Mutations in an antibody Fv modelled against a Streptomyces ATP-dependent DNA ligase family protein

The target is an ATP-dependent DNA ligase family profile domain-containing protein from Streptomyces.

Target sequence (residues named without a prefix): MSHETPRSLEKDGFRAQLARYADGRVQLRSRKGTDMTPSFPGIRDAALGHLPDDTTFLDGELVVWEAGRLAFERLQQRLARRGASATAGAQTWPAHLVTGVRAGS

Starting Fv (heavy chain H: and light chain L:, each numbered sequentially): VH: QVQLQESGPGLVKPSETLSVTCTVSGGSDDSSIYLWGWIRQPPGKGLEWIGSIFYSGSTIYNPSLKSRVTISVDTSKNQFSLKLSSVTAADTAVYYCARFGIVFDFDGSAPIYIYADHWGQGTLVTVSS VL: DIQMTQSPSTLSASVGDSVTITCRASQSVGHDLAWYQQKPGKAPKLLIYKASSLASGVPSRFSGSGSGTEFTLTISSLQPDDFATYYCQQSYSLPLTFGQGTKLEIK

Here is the predicted structure of the unmutated complex.
Amino acid sequence: MSHETPRSLEKDGFRAQLARYADGRVQLRSRKGTDMTPSFPGIRDAALGHLPDDTTFLDGELVVWEAGRLAFERLQQRLARRGASATAGAQTWPAHLVTGVRAGS
Amino acid sequence: QVQLQESGPGLVKPSETLSVTCTVSGGSDDSSIYLWGWIRQPPGKGLEWIGSIFYSGSTIYNPSLKSRVTISVDTSKNQFSLKLSSVTAADTAVYYCARFGIVFDFDGSAPIYIYADHWGQGTLVTVSS
Amino acid sequence: DIQMTQSPSTLSASVGDSVTITCRASQSVGHDLAWYQQKPGKAPKLLIYKASSLASGVPSRFSGSGSGTEFTLTISSLQPDDFATYYCQQSYSLPLTFGQGTKLEIK
């Protein structure tokens, strides 16, 4: 079970691209191309339910909200998890891809 | 600070195609992290969302207008455009381009949060013979 | 489509007053509700997103509340600059839809 290296993640760690393809494939990738999809088990249903059914890319910042703040340490914990551990992480630290209107200031 | 500016003919004849272009300038943020779109307002009336385009070129349209609307993007010019075909007097409105922020929730049941955080000044397009 | 209905359609008030504008959704929109201010001849300006979060640069005398089907925008201690038309907008489902507007006029 691999995890992202700190250097690769830190370089583009908050920037990600969510891809929904016309055939229904869904993929979340870092700017460097690292596939982060396994860490977010709800992502396929969310993308298929809310993005157009042609090929669509949504670029943004990957974030975790905790107690009214952005929680980078929880994002790192989410990204380190796969399988059943990722499912538990999703319930503990919900994740979002954010473009435009920024929370807080 | 990002600036949006509409341009295009202000007068269009019935049954023809309305065309407006939005030019995006300024701002420090990457244009690829936003949704770009069109909202119109008939004189003295409320606001109607027409449609939006993702940086990838994929579009979402208001179903009430979908059969007549095309939105396109030219990323090399930082422009996106609206075409509305087969217009009537009911299409007379101020046409605004806008930048939309998105919050996409992976793990909850909440949908995408979409808000227009920047607007162009608007351009009046009159449909008249 | 989710229909957004604002009340009142027109509201008269004086500088220094506090006012409340109501927005009702035809079905639950959770917290996916924004408020915009529009002055004559100008584009709308985002005031509130996610029902209660202030957009950058918006004075704290503006506040939003509500969830589900009922939402309010409150403006405390009205300033001359606050006389405008206000719109709510949902983004829970497509198409994005706006309320019909509430015009706030000086008394």
């Amino acid at each position: 079970m691999s995890h992202e290296t700190p250097r690769s993640l830190e370089k583009d760690g908050f920037r990600a691209q969510l891809a929904r393809y016309a055939d229904g494939r869904v993929q979340l990738r870092s700017r460097k191309g690292t596939d982060m999809t396994p860490s977010f088990p709800g992502i396929r249903d969310a993308a298929l339910g809310h993005l157009p059914d042609d090929t669509t890319f949504l670029d943004g910042e990957l974030v975790v909200w905790e107690a009214g703040r952005l929680a980078f340490e929880r994002l790192q914990q989410r990204l380190a998890r796969r399988g059943a551990s990722a499912t538990a992480g999703a319930q503990t630290w919900p994740a979002h891809l954010v473009t435009g209107v920024r929370a807080g200031s | 600070q990002v600036q949006l500016q509409e341009s295009g003919p202000g007068l269009v004849k019935p049954s023809e195609t309305l065309s407006v272009t939005c030019t995006v300038s300024g701002g420090s943020d990457d244009s690829s992290i936003y949704l770009w779109g069109w909202i119109r307002q008939p004189p003295g009336k409320g606001l109607e969302w027409i449609g939006s385009i993702f940086y990838s070129g994929s579009t979402i349209y208001n179903p009430s207008l979908k059969s007549r609307v095309t939105i396109s993007v030219d990323t090399s010019k930082n422009q996106f455009s609206l075409k509305l075909s087969s217009v009537t007097a009911a299409d007379t409105a101020v046409y605004y381009c806008a930048r939309f922020g998105i919050v996409f929730d992976f793990d909850g049941s909440a949908p995408i949060y979409i808000y227009a955080d920047h607007w162009g000044q608007g351009t009046l397009v009159t449909v008249s013979s | 489509d989710i229909q957004m209905t604002q009340s009142p359609s027109t509201l008269s008030a004086s500088v220094g007053d506090s006012v409340t504008i109501t927005c009702r959704a035809s079905q639950s929109v959770g917290h996916d509700l924004a408020w915009y201010q529009q002055k004559p001849g100008k584009a709308p300006k985002l005031l509130i997103y996610k029902a209660s979060s202030l957009a950058s640069g918006v004075p704290s005398r503006f506040s939003g509340s509500g969830s589900g089907t009922e939402f309010t925008l409150t403006i405390s201690s009205l300033q001359p600059d606050d006389f405008a038309t206000y719109y709510c907008q949902q983004s829970y489902s497509l198409p994005l839809t706006f309320g019909q507007g509430t015009k706030l006029e000086i008394k």

All structures here are predicted, and the effect of each mutation is inferred from those predictions rather than measured.

1. With H:Pro111Gly, in CDR-H3, computed binding goes up sharply. Both proline and glycine only graze target His50. Elsewhere, H:Ala110 settles against Ala46 and L:Lys50 against Trp65, while H:Ser58 loses its contacts with Thr55 and Thr56. Since the mutated residue gains no contact, the benefit may come from freeing the loop backbone from the proline ring. The mutant becomes the baseline, the best design so far, on which further mutations are made.

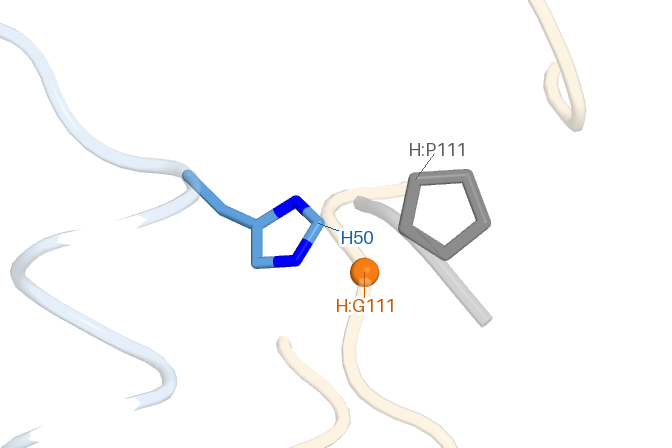
H:Pro111Gly beside target His50, with the old side chain gray, the new one orange and target residues blue. Only one of the repeated predictions is pictured each time, with dashes for its possible hydrogen bonds; the text goes by what most predictions agree on, which may be fewer bonds.

2. H:Ile33Arg in CDR-H1, together with H:Tyr113Phe in CDR-H3, sends computed binding up. The isoleucine rested against Asp59. The arginine forms a salt bridge with Glu61 and lies along Thr99, hydrogen bonding to it through the backbone, although it also approaches the like-charged Arg15. Position H:113 stays clear of the target with either ring, and the contacts of H:Asp105 with His96 and L:Lys50 with Trp65 lapse. A cation plausibly suits this acidic patch, but the two mutations are not separated. Both are carried forward.

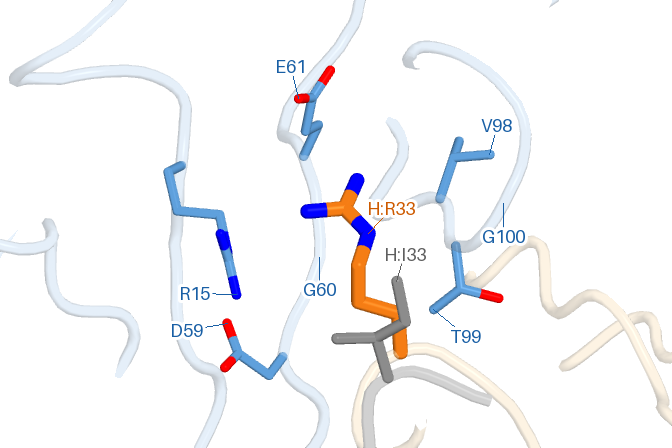
H:Ile33Arg, with the old binder laid onto the new pose, near target Arg15, Asp59, Glu61 and Thr99.

3. Combining H:Ser58Lys in CDR-H2 with H:Phe104Tyr in CDR-H3 brings computed binding down steeply. In the baseline, the serine hydrogen bonds to Thr56 and the Thr55 backbone; the lysine merely leans on Pro52. The phenylalanine occupies a nonpolar pocket formed by Leu18, Ala46, Ala47 and Leu58. Tyrosine stays there, hydrogen bonding to His50 and the backbone of both alanines, while H:Ala110 leaves Ala46. These bonds may not repay the cost of burying a hydroxyl, though the loss of the serine could also be responsible. Neither mutation is kept.

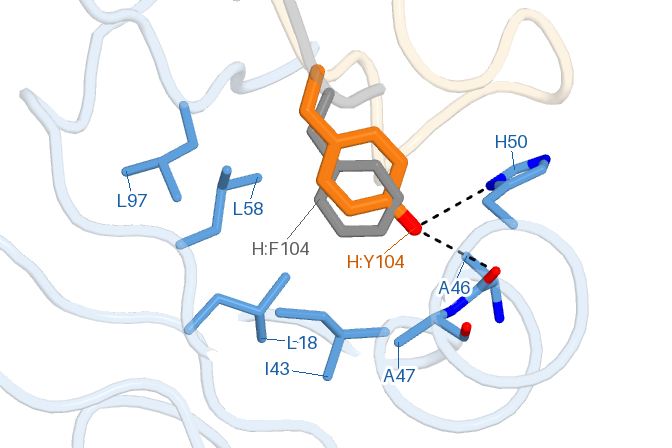
H:Phe104Tyr among target Leu18, Ala46, Ala47, His50 and Leu58.

4. The mutant carrying H:Asp29Pro in CDR-H1 and H:Gly101Glu in CDR-H3 shows a large fall in computed binding. Neither residue at H:29 holds a contact with the target. The glycine only brushed Thr99, whereas the glutamate meets Gly100 and forms a salt bridge with Arg102. The new contacts look favorable and do not explain the result. Adding a proline or removing a glycine could strain either loop. The baseline stands.

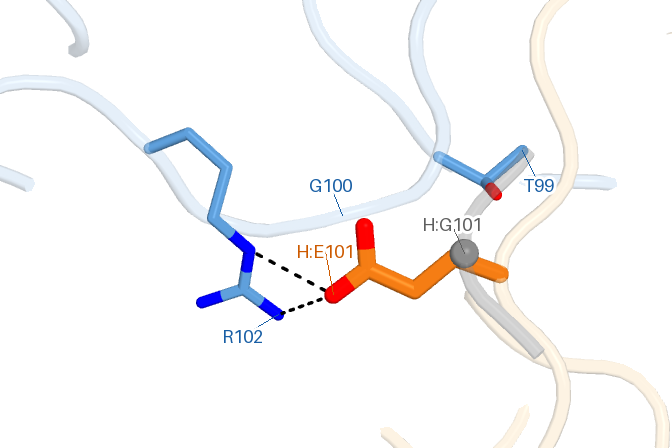
H:Gly101Glu beside target Thr99, Gly100 and Arg102.

5. When H:Ile102Lys in CDR-H3 is paired with the framework mutation L:Tyr49Leu, computed binding goes far down. The isoleucine lay against Thr99 and hydrogen bonded to it through the backbone, while the tyrosine had no lasting target contact. The mutant cannot be placed reliably on the target, so its contacts are unknown. A charge beside the hydrophobic Leu58 and Leu97 is a plausible cause, but the light-chain mutation may contribute. Both are discarded.

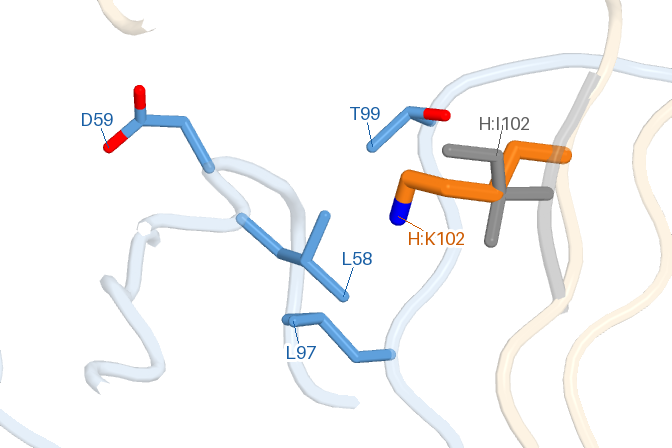
H:Ile102Lys with target Leu58, Asp59, Leu97 and Thr99.

6. H:Ser58Leu with H:Phe104Val takes computed binding down by a wide margin. The prediction yields no trustworthy arrangement of the complex. Leucine cannot make the serine's side-chain hydrogen bonds to Thr55 and Thr56, and valine is probably too short to fill the pocket between Leu18, Ala46, Ala47 and Leu58. As in mutant 3, these two positions change together and their effects cannot be told apart. The baseline is retained.

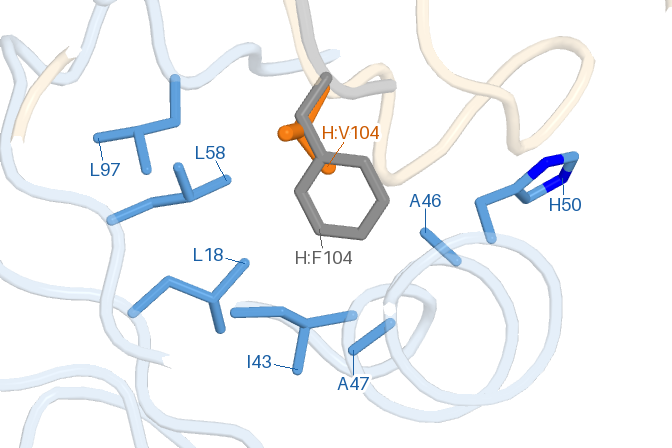
H:Phe104Val with target Leu18, Ala46, Ala47, Leu58 and Leu97.

7. Computed binding goes up with the single framework mutation L:Tyr49Lys. Neither the tyrosine nor the lysine keeps a steady contact with the target, so the contacts offer no explanation, and any effect is presumably indirect. The result does show that the tyrosine is dispensable, which makes H:Ile102Lys the likelier cause of the fall in mutant 5, although leucine at L:49 is not tested alone. This mutant is the new baseline.

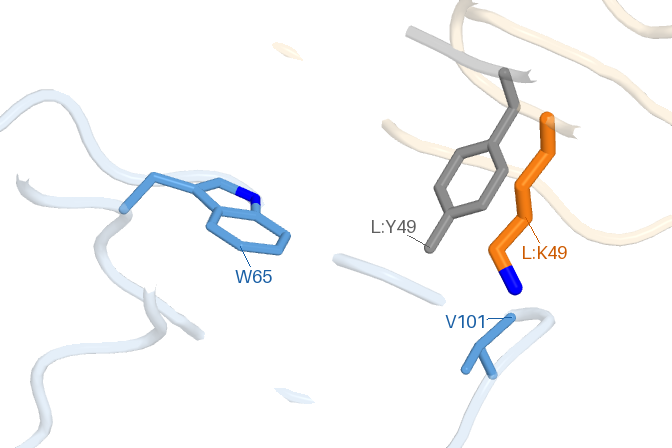
L:Tyr49Lys with target Trp65 and Val101.

8. H:Ser32Lys in CDR-H1 and H:Ile112Met in CDR-H3 together leave computed binding about level. The serine's hydrogen bond to Asp59 gives way to simple contact from the lysine, with no salt bridge despite the opposite charges. Methionine keeps the isoleucine's contact with His50 and extends to Leu51, and H:Phe104 also comes against His50. Either both positions are tolerant or their effects cancel. The pair is not adopted.

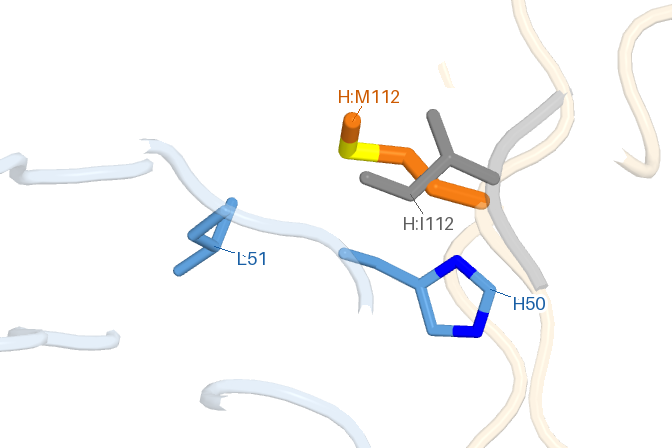
H:Ile112Met beside target His50 and Leu51.

9. For H:Tyr34Gln in CDR-H1 with H:Asp107Tyr in CDR-H3, computed binding goes down heavily. The glutamine exchanges the ring's contact with Thr99 for hydrogen bonds to the backbone of Asp59 and Gly100. The aspartate had formed a salt bridge with Arg78, hydrogen bonded to the Ala95 backbone and touched Ala90 and Pro94; the tyrosine only rests on Gln91 and Pro94. The binder shifts on the target, breaking the links from H:Ser32 to Asp59 and from H:Arg33 to Glu61. Losing the acidic anchor is a reasonable explanation, though the glutamine may share in it. The baseline is unchanged.

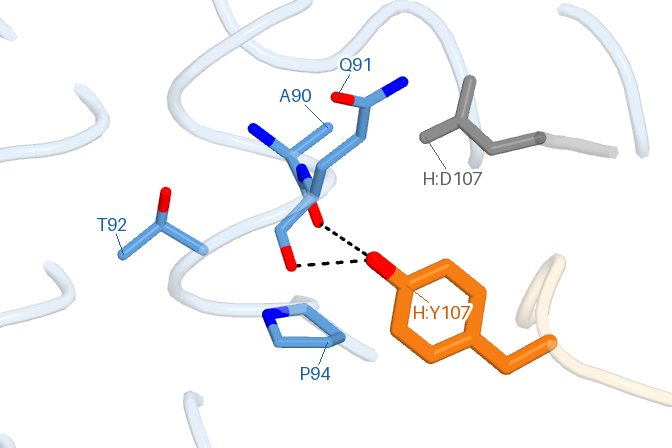
H:Asp107Tyr, with the old binder laid onto the new pose, near target Ala90, Gln91 and Pro94.

10. H:Ser32Thr makes no appreciable difference to computed binding. Threonine preserves the hydroxyl and its hydrogen bond to Asp59, and the extra methyl group finds no new partner. Read alongside the lysine of mutant 8, this suggests that the position asks little of its side chain. Serine stays.

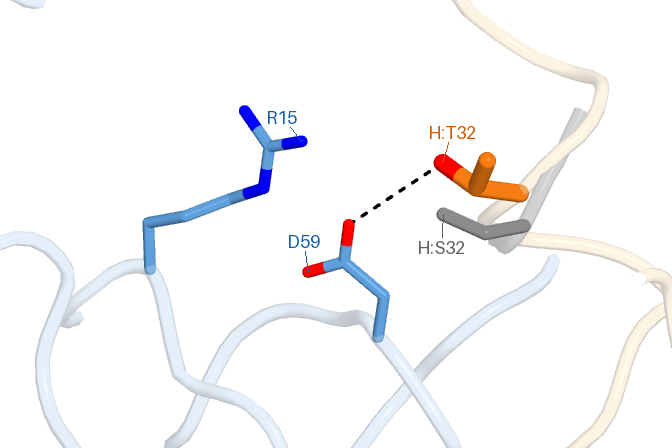
H:Ser32Thr near target Arg15 and Asp59.

11. Two CDR-H3 mutations, H:Ile102Phe and H:Ile112Leu, move computed binding up. In the current baseline, H:Ile102 touches Leu58. The phenylalanine spreads across Leu58, Leu97, Val98 and Thr99 and keeps the backbone hydrogen bonds with Thr99. H:Leu112, by contrast, loosens the isoleucine's hold on His50 and only skims His50, Leu51 and Leu58. H:Arg33 gains a hydrogen bond to the Thr99 backbone. Fuller coverage of the hydrophobic strands by the ring is the likelier source of the gain, although no mutant isolates it. Both mutations enter the baseline.

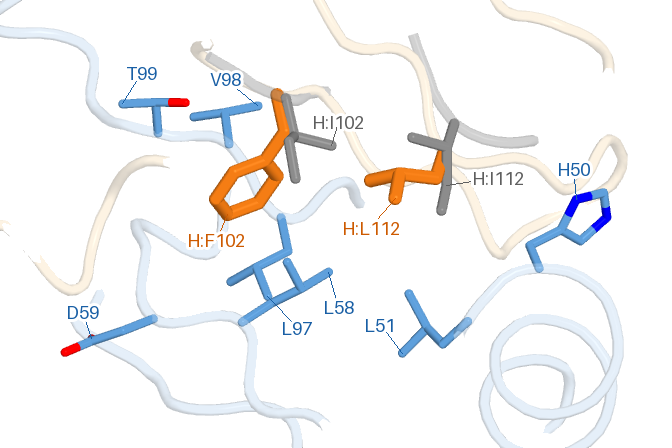
H:Ile102Phe and H:Ile112Leu with target His50, Leu51, Leu58, Leu97, Val98 and Thr99.

12. On its own, H:Phe104Ser drives computed binding sharply down. The backbone pairing with Leu97 survives, but the side-chain contacts with Leu18, Ala46, Ala47, Leu51 and Leu58 all disappear, and H:Leu112 moving against His50 is no substitute. The backbone pairing thus appears insufficient without a large nonpolar group in the pocket. This agrees with the falls seen with valine and tyrosine, neither of which matches phenylalanine in both size and polarity. The phenylalanine is kept.

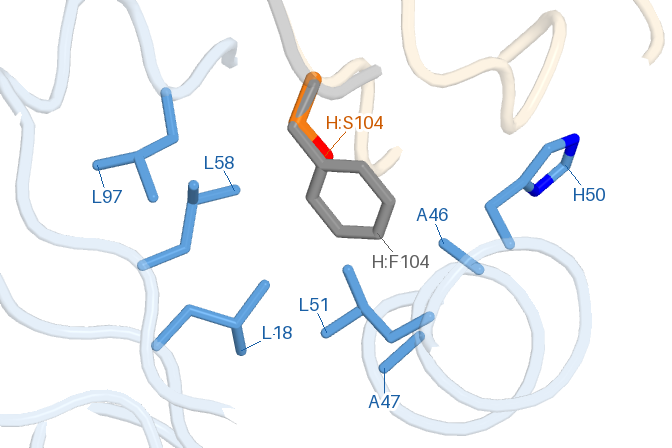
H:Phe104Ser among target Leu18, Ala46, Ala47, Leu51, Leu58 and Leu97.

13. Computed binding holds roughly steady when CDR-H1 receives H:Asp30Glu and H:Ser32Arg. The aspartate made only glancing contact with Arg15, and the glutamate makes none that lasts. Like the earlier lysine, the arginine lies against Asp59 without forming a salt bridge, and the serine's hydrogen bond is lost. Opposite charges placed near each other seem to gain little here when they do not actually pair. Neither mutation is carried forward.

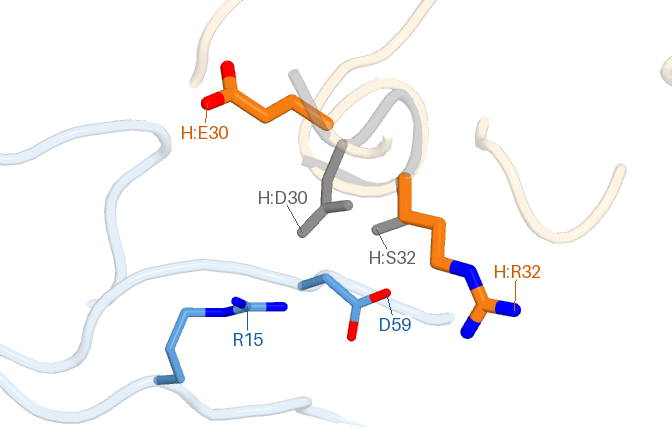
H:Ser32Arg and H:Asp30Glu near target Arg15 and Asp59.

14. With H:Gly111Ser, computed binding is essentially unchanged. Serine stays at the fringe of His50, as glycine does. Because the two perform alike, the gain in mutant 1 probably reflects the removal of proline more than any special need for glycine. The baseline keeps its glycine.

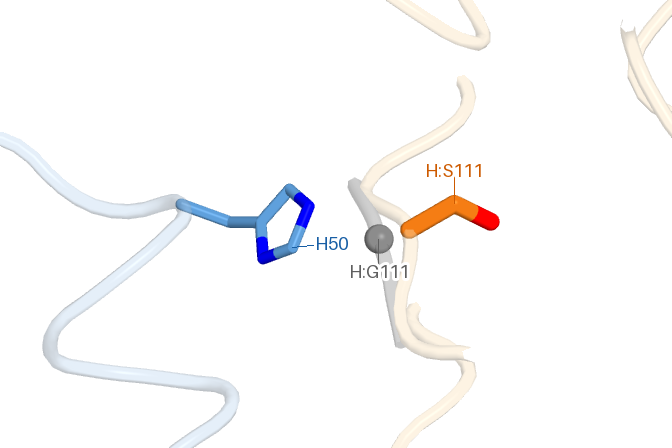
H:Gly111Ser beside target His50.

15. H:Tyr34Ile sends computed binding neither up nor down to any notable degree. The tyrosine's contact with Thr99 goes, and the isoleucine does not engage the target. Its neighbors adjust: H:Arg33 leaves Arg15 and forms a salt bridge with Asp59, H:Ser32 loses its bond to that aspartate, and H:Tyr55 and H:Phe102 reach Phe57 and Asp59, respectively. The ring appears dispensable, which points toward H:Asp107Tyr as the cause of the fall in mutant 9 without clearing the glutamine. The mutation is not adopted.

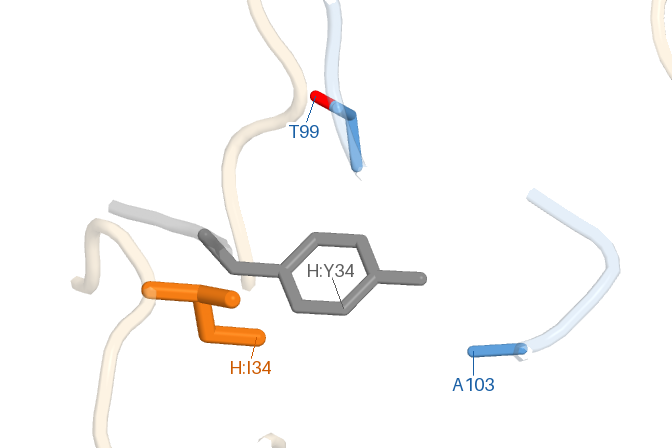
H:Tyr34Ile with target Thr99 and Ala103.

16. Little happens to computed binding with H:Phe102Tyr. The ring retains its contacts with Leu58, Leu97, Val98 and Thr99, along with the backbone bonds to Thr99. The hydroxyl adds hydrogen bonds to the backbone of Asp59 and Gly60, while H:Arg33 loses its bond to the Thr99 backbone. The site seems to accept either aromatic residue, with the new polar contacts perhaps only balancing what they displace. Phenylalanine remains.

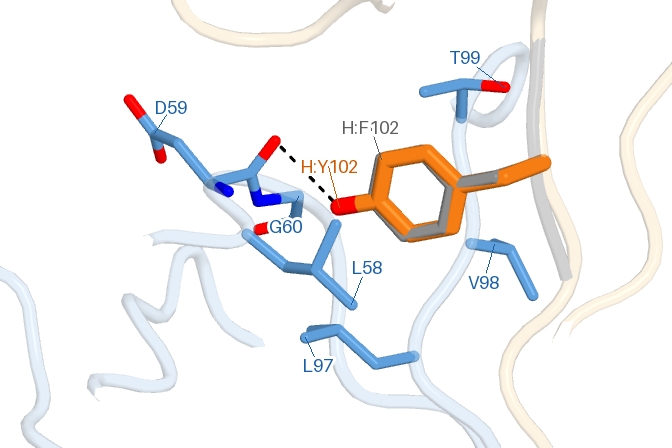
H:Phe102Tyr among target Leu58, Asp59, Gly60, Leu97, Val98 and Thr99.

17. Computed binding goes down with H:Phe106Ser, in CDR-H3. The phenylalanine fills a largely hydrophobic site bounded by Phe40, Ile43, Leu62, Ala95, His96 and Leu97. Serine reaches only Gly42 and Ile43 and hydrogen bonds to the Ala95 backbone. The adjacent H:Asp107 also loses its salt bridge to Arg78 and its contact with Ala90. The ring may therefore both bury nonpolar surface and position its neighbor, though the loss is milder than for serine at H:104. The mutation is rejected.

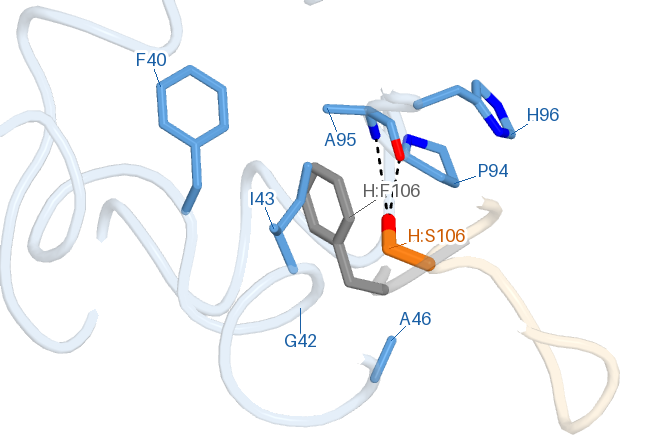
H:Phe106Ser with target Phe40, Gly42, Ile43, Ala95 and His96.

The best design overall is mutant 11, whose computed binding is far above that of the starting Fv and whose interface is predicted with confidence. It carries H:Ile33Arg, H:Ile102Phe, H:Pro111Gly, H:Ile112Leu, H:Tyr113Phe and L:Tyr49Lys.

Final sequence: VH: QVQLQESGPGLVKPSETLSVTCTVSGGSDDSSRYLWGWIRQPPGKGLEWIGSIFYSGSTIYNPSLKSRVTISVDTSKNQFSLKLSSVTAADTAVYYCARFGFVFDFDGSAGLFIYADHWGQGTLVTVSS VL: DIQMTQSPSTLSASVGDSVTITCRASQSVGHDLAWYQQKPGKAPKLLIKKASSLASGVPSRFSGSGSGTEFTLTISSLQPDDFATYYCQQSYSLPLTFGQGTKLEIK

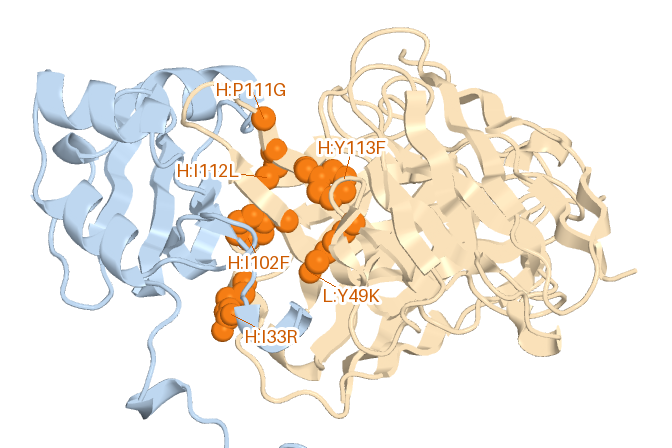
The final complex, with the target pale blue, the binder pale orange and the side chains that differ from the start as orange spheres.

The predictions favor a binder whose CDR-H3 pairs its backbone with target Leu97 and Thr99 and presents large hydrophobic side chains to the surrounding surface. The best-supported preferences are phenylalanine at H:104, in the pocket of Leu18, Ala46, Ala47, Leu51 and Leu58, and phenylalanine at H:106, against Phe40, Ile43 and Leu62. At H:102, phenylalanine and tyrosine serve about equally. Position H:111 favors glycine or serine over proline, and lysine is preferred at L:49 for reasons the contacts do not reveal.

The polar preferences rest on paired mutations and are less certain: aspartate at H:107 facing Arg78, serine at H:58 beside Thr55 and Thr56, and arginine at H:33 near Asp59 and Glu61, although its salt bridge is absent from the final model. Positions H:30, H:32 and H:112 appear tolerant, and H:34 accepts isoleucine. The predictions argue against shrinking the rings at H:104 or H:106 and, more tentatively, against a hydroxyl in the H:104 pocket, a charge at H:102, or proline at H:29 combined with glutamate at H:101. On this target, an added hydrogen bond or salt bridge is not in itself a sign of better predicted binding.